The binder covers a patch of β-strands and an adjoining loop on a NifU N-terminal domain-containing protein from the Microgenomates group. The surface mixes exposed hydrophobic side chains and glycines with charged neighbours.

Target sequence: MSDDLYREEILEHYKHPHNFGELSKATVTVREANASCGDLIELQLLVRSGTIVKAKFKGVGCALSLATASILTDDIQGKTVGEALRFDEQQVIALLGTEVSPMRRKCVLLPLRALDKALEKISK

Starting binder, a 67-residue miniprotein: GSPFERLLRRTLREAREEGIEFSEEEIRILFRVAGMPEFRKSVENAAREGSLKKLLFIFKFFIAENQ

Predicted starting complex, target first:
Amino acid sequence: MSDDLYREEILEHYKHPHNFGELSKATVTVREANASCGDLIELQLLVRSGTIVKAKFKGVGCALSLATASILTDDIQGKTVGEALRFDEQQVIALLGTEVSPMRRKCVLLPLRALDKALEKISK
Amino acid sequence: GSPFERLLRRTLREAREEGIEFSEEEIRILFRVAGMPEFRKSVENAAREGSLKKLLFIFKFFIAENQ
């Protein structure tokens, strides 16, 4: 696969993030931060009958963190909470379609940490 | 106070000039978290960019987490 194609898609998600914003009536709102680089993600989910019907996020940080949040929130809409709980690091990296250096993994994983936190709150 | 605290006060003045005010309790929270690395780093990054919009998002983010 061509890295140029997927890098351009990542850049588009950073410049024009899908699902950027807030929900007025969210089932859960969570916040996660990466202290080393100052990246912040606020994630909101609307869950009905065990299904994620809408996801919105806000944040500040590097292009990779914000683009990953955009791509991830696209992917989880329509999934059940149980399906979304099975999302892991390998699946997030696979969504990007390109390699992620060990140094950059924290940026990619910040949206996943926010998702995990949100789903844990819903499941308890 | 500290140079970081002066940055916070300057940002609050700029917000007020744009019609955005924080309550006394919210301001107290911001100064209480001033020592947190994630707050400091995110504020410094946004300030270097000159982005009041990002600074206000960061303030609201940490107020909500620390109420």

The binder's third helix lies along the target's Ala33 to Leu40, while its fourth crosses the strands bearing Arg31, Leu40 and Val60. Every structure and binding effect described here is computed rather than measured.

## Round 1: position 57

If the binder takes on phenylalanine 57 to methionine, its engagement with the target will likely be severely impaired. From the fourth helix, Phe57 spreads over the target's Leu40, Lys58, Gly59 and Val60. With methionine, no reliable complex emerges, suggesting that a flexible chain cannot replace the flat ring. The starting design remains the current lead.

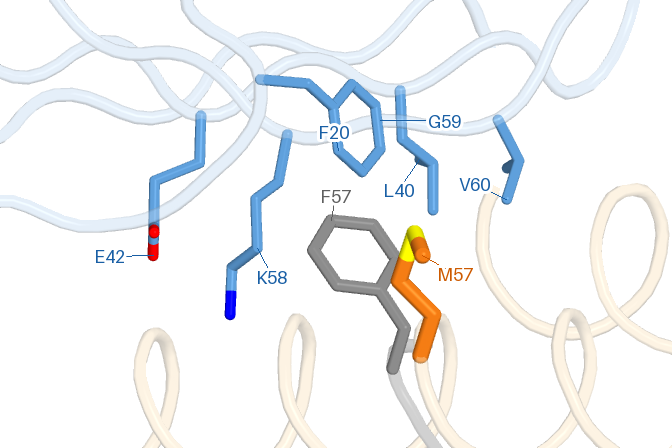
Phenylalanine 57 to methionine near the target's Leu40, Gly59 and Val60, with the old side chain gray, the new one orange and target residues blue. Only one of the repeated predictions is pictured each time, with dashes for its possible hydrogen bonds; some don't hold up in repeat predictions, and the text doesn't count them.

## Round 2: position 18

Glutamate 18 to arginine is predicted to strengthen binding greatly. Neither side chain makes a lasting target contact from the first helix, so contacts do not explain the gain. The charge reversal may act through long-range electrostatics or the binder's own fold. This design becomes the current lead.

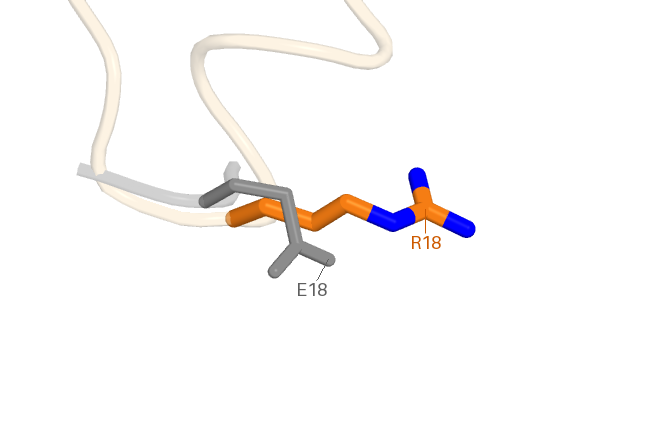
Glutamate 18 to arginine, with no target residue close enough to draw.

## Round 3: position 61

Phenylalanine 61 to isoleucine probably makes a far worse binder. Phe61, on the fourth helix, spans the target's Arg31, Leu40, Ile41 and Glu42, whereas the mutant cannot be placed dependably. A shorter, branched side chain presumably cannot cover the same ground.

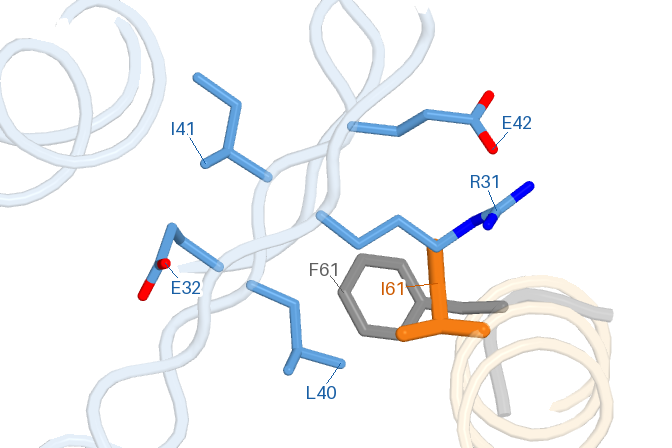
Phenylalanine 61 to isoleucine beside the target's Arg31, Leu40, Ile41 and Glu42.

## Round 4: position 61

Introduced into the current lead, phenylalanine 61 to tyrosine is a major predicted setback for binding. Tyrosine keeps the target's Arg31 and Leu40 and hydrogen-bonds to the Glu32 backbone, but loses Ile41 and Glu42. Accommodating the hydroxyl may displace the ring, costing more than the new bond returns.

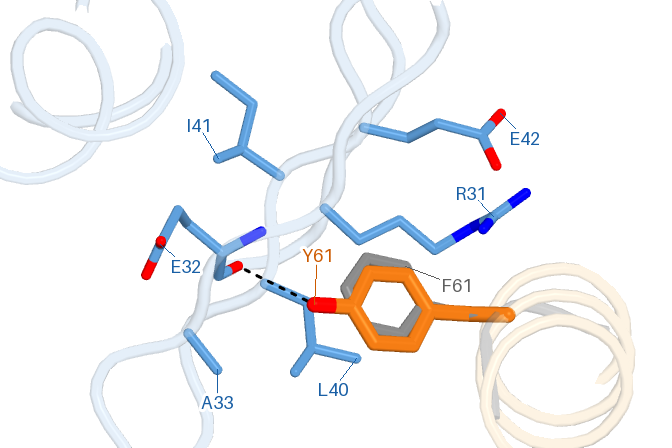
Phenylalanine 61 to tyrosine beside the target's Arg31, Glu32 and Leu40.

## Round 5: position 65

With glutamate 65 to lysine, engagement will likely be preserved. In the current lead, Glu65 of the fourth helix forms salt bridges with the target's Arg31 and Lys117. Lysine loses both, but still rests against Arg31 and hydrogen-bonds to its backbone. The bridges seem replaceable, though the mutation is not kept.

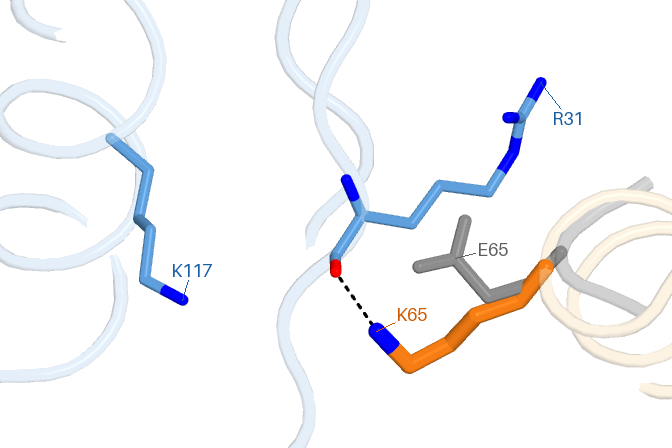
Glutamate 65 to lysine near the target's Arg31 and Lys117.

## Round 6: position 38

Glutamate 38 to methionine is expected to leave binding essentially unchanged. Both side chains reach from the third helix to the target's Ala33 and Ala35, suggesting that this contact needs no charge. Nearby, the binder's Lys41 and Ser42 gain hydrogen bonds to the target backbone, while Ser42 loses its packing. The current lead stands.

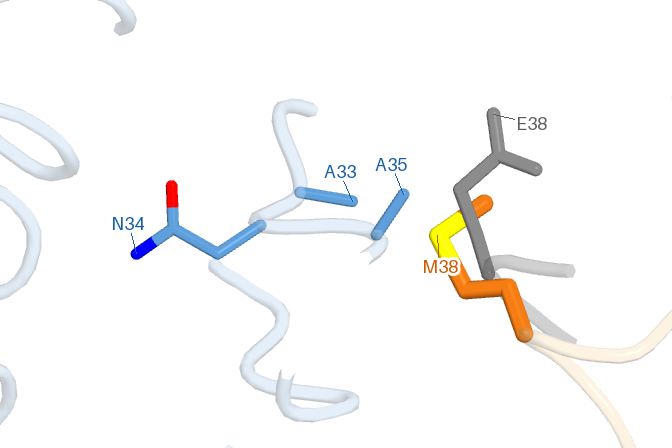
Glutamate 38 to methionine beside the target's Ala33 and Ala35.

## Round 7: position 42

Serine 42 to alanine is probably a neutral change. Alanine sits against the target's Gly38 and Leu40 just as serine does, so the hydroxyl appears dispensable at this third-helix position. Serine is retained.

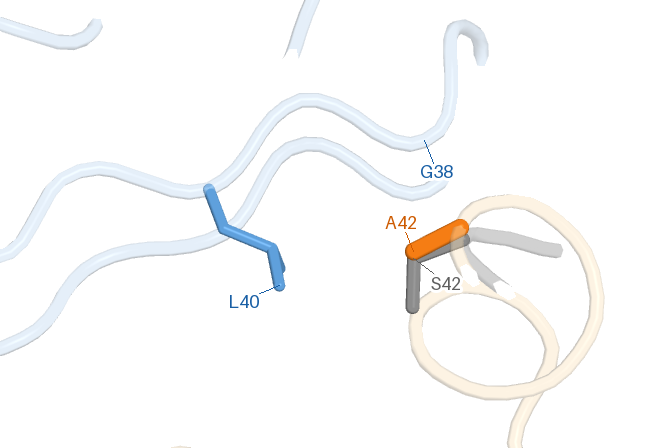
Serine 42 to alanine against the target's Gly38 and Leu40.

## Round 8: position 37

In this binder, proline 37 to phenylalanine is neutral for predicted binding. Proline, on the third helix, only grazes the target's Ala35, while the ring lies against Ala35 and Ser36. The binder's Glu38 meanwhile loses the target's Ala33, perhaps offsetting the gain. Proline stays.

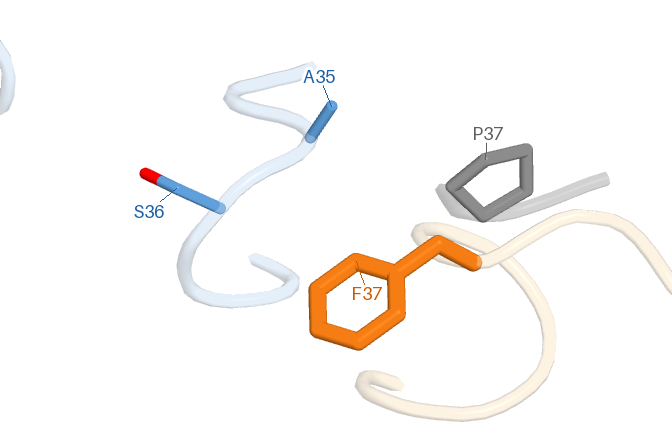
Proline 37 to phenylalanine near the target's Ala35 and Ser36.

## Round 9: position 58

If the binder takes on isoleucine 58 to methionine, its engagement will likely be badly impaired. Ile58, on the fourth helix, meets the target's Leu40 and Val60, and the mutant yields no trustworthy complex. This hydrophobic pair may need a compact, branched partner.

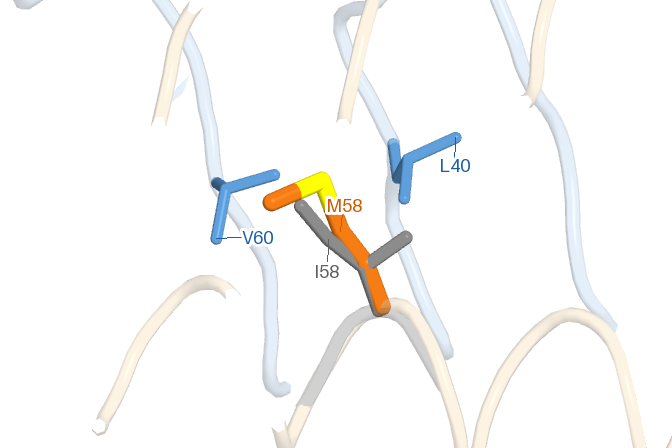
Isoleucine 58 to methionine beside the target's Leu40 and Val60.

## Round 10: position 52

Leucine 52 to arginine is predicted to strengthen binding. Neither residue holds a contact with the target from this spot on the fourth helix, although the binder's Phe57 now also reaches the target's Glu42. That contact also appears in neutral and unfavorable variants, so the gain remains unexplained. This design, carrying Arg18 and Arg52, becomes the current lead.

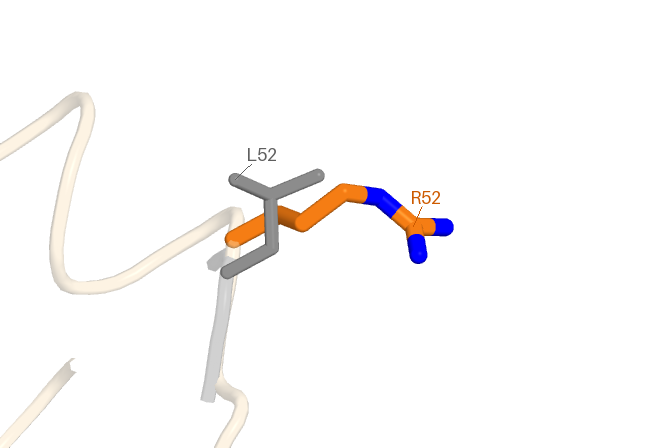
Leucine 52 to arginine, with no target residue near enough to show.

## Round 11: position 39

Phenylalanine 39 to tyrosine probably gives a worse binder. Phe39, on the third helix, has no consistent target contact, whereas tyrosine reaches the target's Leu40. However, the binder's Glu38 loses Ala33 and Ala35, and its Phe61 loses Glu42. The added hydroxyl may nudge the helices out of position.

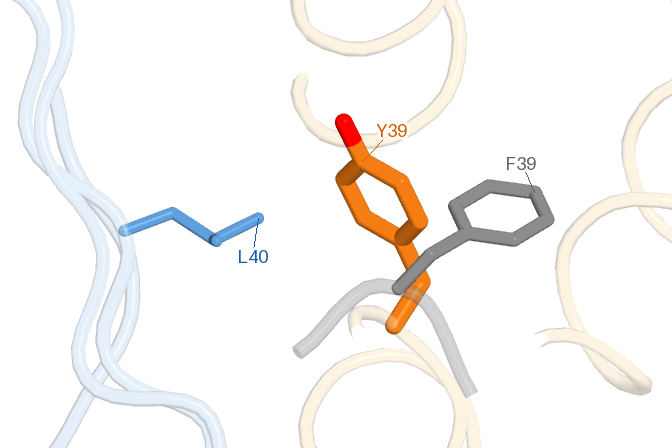
Phenylalanine 39 to tyrosine near the target's Leu40.

## Round 12: position 57

Introduced now into the current lead, phenylalanine 57 to methionine is a large predicted setback. The ring covers the target's Leu40, Glu42, Lys58, Gly59 and Val60, while methionine retains only Gly59. As in round 1, hydrophobicity without the ring's shape seems insufficient.

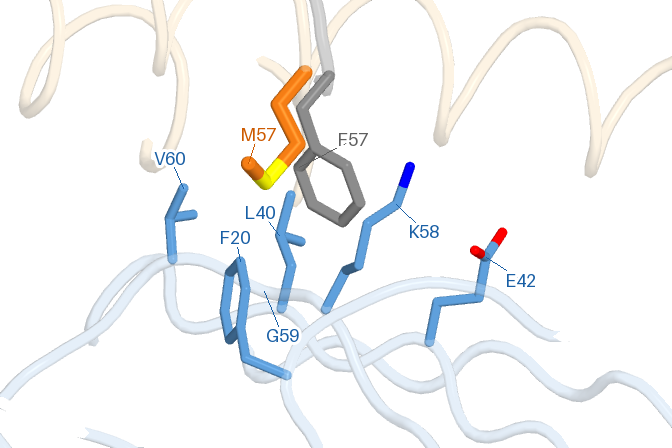
Phenylalanine 57 to methionine among the target's Leu40, Glu42, Lys58, Gly59 and Val60.

## Round 13: position 54

With lysine 54 to arginine, engagement will likely be impaired. Both side chains lean from the fourth helix onto the target's Val60, and both are positive. The contacts offer no explanation, though the bulkier guanidinium group may fit less comfortably.

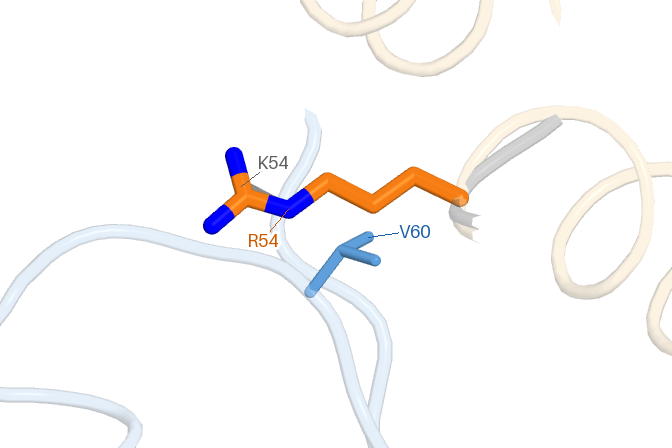
Lysine 54 to arginine beside the target's Val60.

## Round 14: position 61

Phenylalanine 61 to methionine is predicted to weaken binding sharply. In the current lead, Phe61 touches the target's Arg31, Glu32, Leu40, Ile41 and Glu42, but methionine leaves the binding orientation uncertain. Taken with isoleucine and tyrosine, this suggests a site suited to a flat ring without a polar tip.

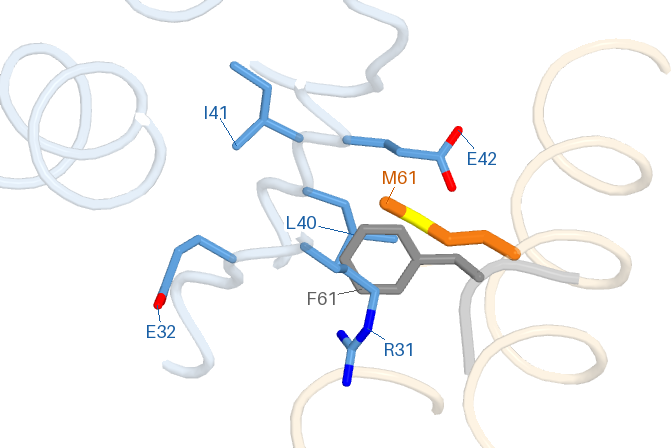
Phenylalanine 61 to methionine among the target's Arg31, Glu32, Leu40, Ile41 and Glu42.

## Round 15: position 57

Phenylalanine 57 to serine probably makes a much worse binder. Of the ring's broad footprint on the target, only a glancing contact with Val60 survives. A new hydrogen bond from the binder's Ser42 to the target's Gly38 backbone apparently cannot compensate. Like methionine, serine lacks a wide face to lay over Gly59.

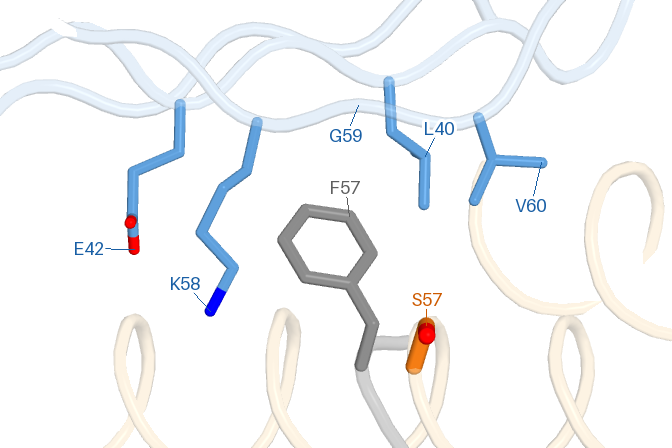
Phenylalanine 57 to serine near the target's Leu40, Gly59 and Val60.

## Round 16: position 21

Introduced into this binder, glutamate 21 to threonine is expected to be neutral. Neither residue engages the target from this loop. Removing a negative charge is evidently no guarantee of a predicted gain, and the mutation is set aside.

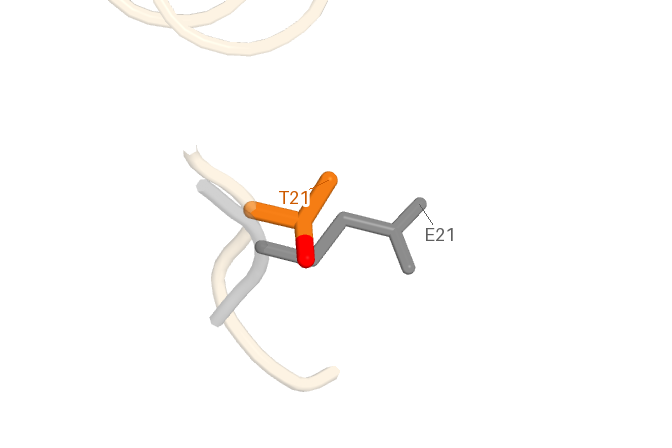
Glutamate 21 to threonine, with no target residue within drawing range.

## Round 17: position 41

If the binder takes on lysine 41 to valine, its engagement will likely be preserved. From the third helix, lysine touches the target's Cys37 and Gly38, while valine keeps only Gly38. The extra reach and charge seem to matter little, and the current lead is unchanged.

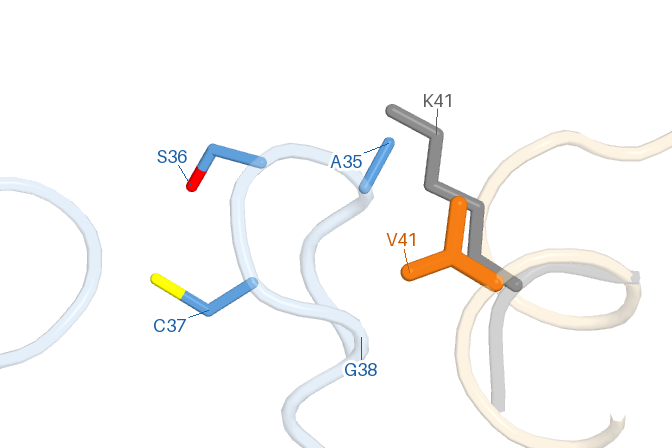
Lysine 41 to valine beside the target's Cys37 and Gly38.

## What the predictions favor

The best design combines glutamate 18 to arginine with leucine 52 to arginine. It is predicted to bind far better than the starting design, with a confidently modelled interface.

Final sequence: GSPFERLLRRTLREARERGIEFSEEEIRILFRVAGMPEFRKSVENAAREGSRKKLLFIFKFFIAENQ

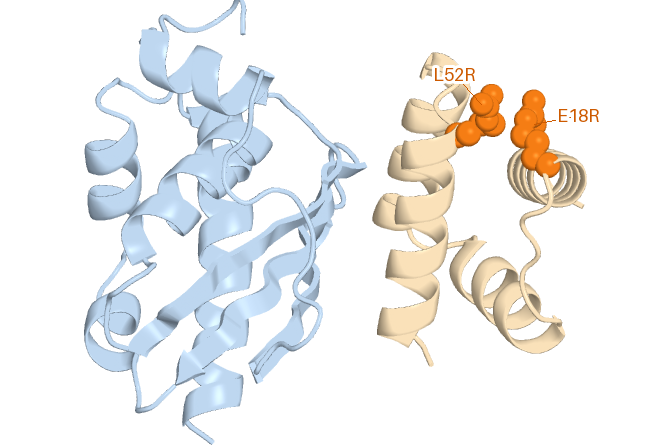
The final complex, with the target pale blue, the binder pale orange and the mutated side chains Arg18 and Arg52 as orange spheres.

The predictions favor a closely fitted hydrophobic core on the binder's fourth helix: phenylalanine at 57 over the target's Gly59 and Val60, phenylalanine at 61 between Arg31 and Glu42, and branched isoleucine at 58. All three converge on the target's Leu40. The binder's Phe62 also meets Leu40, and its Asn45 hydrogen-bonds to the target's Cys37 backbone, but neither is tested.

The surrounding binder positions are more forgiving, with 37, 38, 41, 42 and 65 each accepting a change of chemistry. Arginine is favored at 18 and 52, away from direct contact, for reasons that remain uncertain.

The changes to avoid are methionine at any of the three core positions, serine at 57, isoleucine at 61, tyrosine at 39 or 61, and arginine at 54. In these models, preserving the core's shape matters more than adding an isolated contact or hydrogen bond.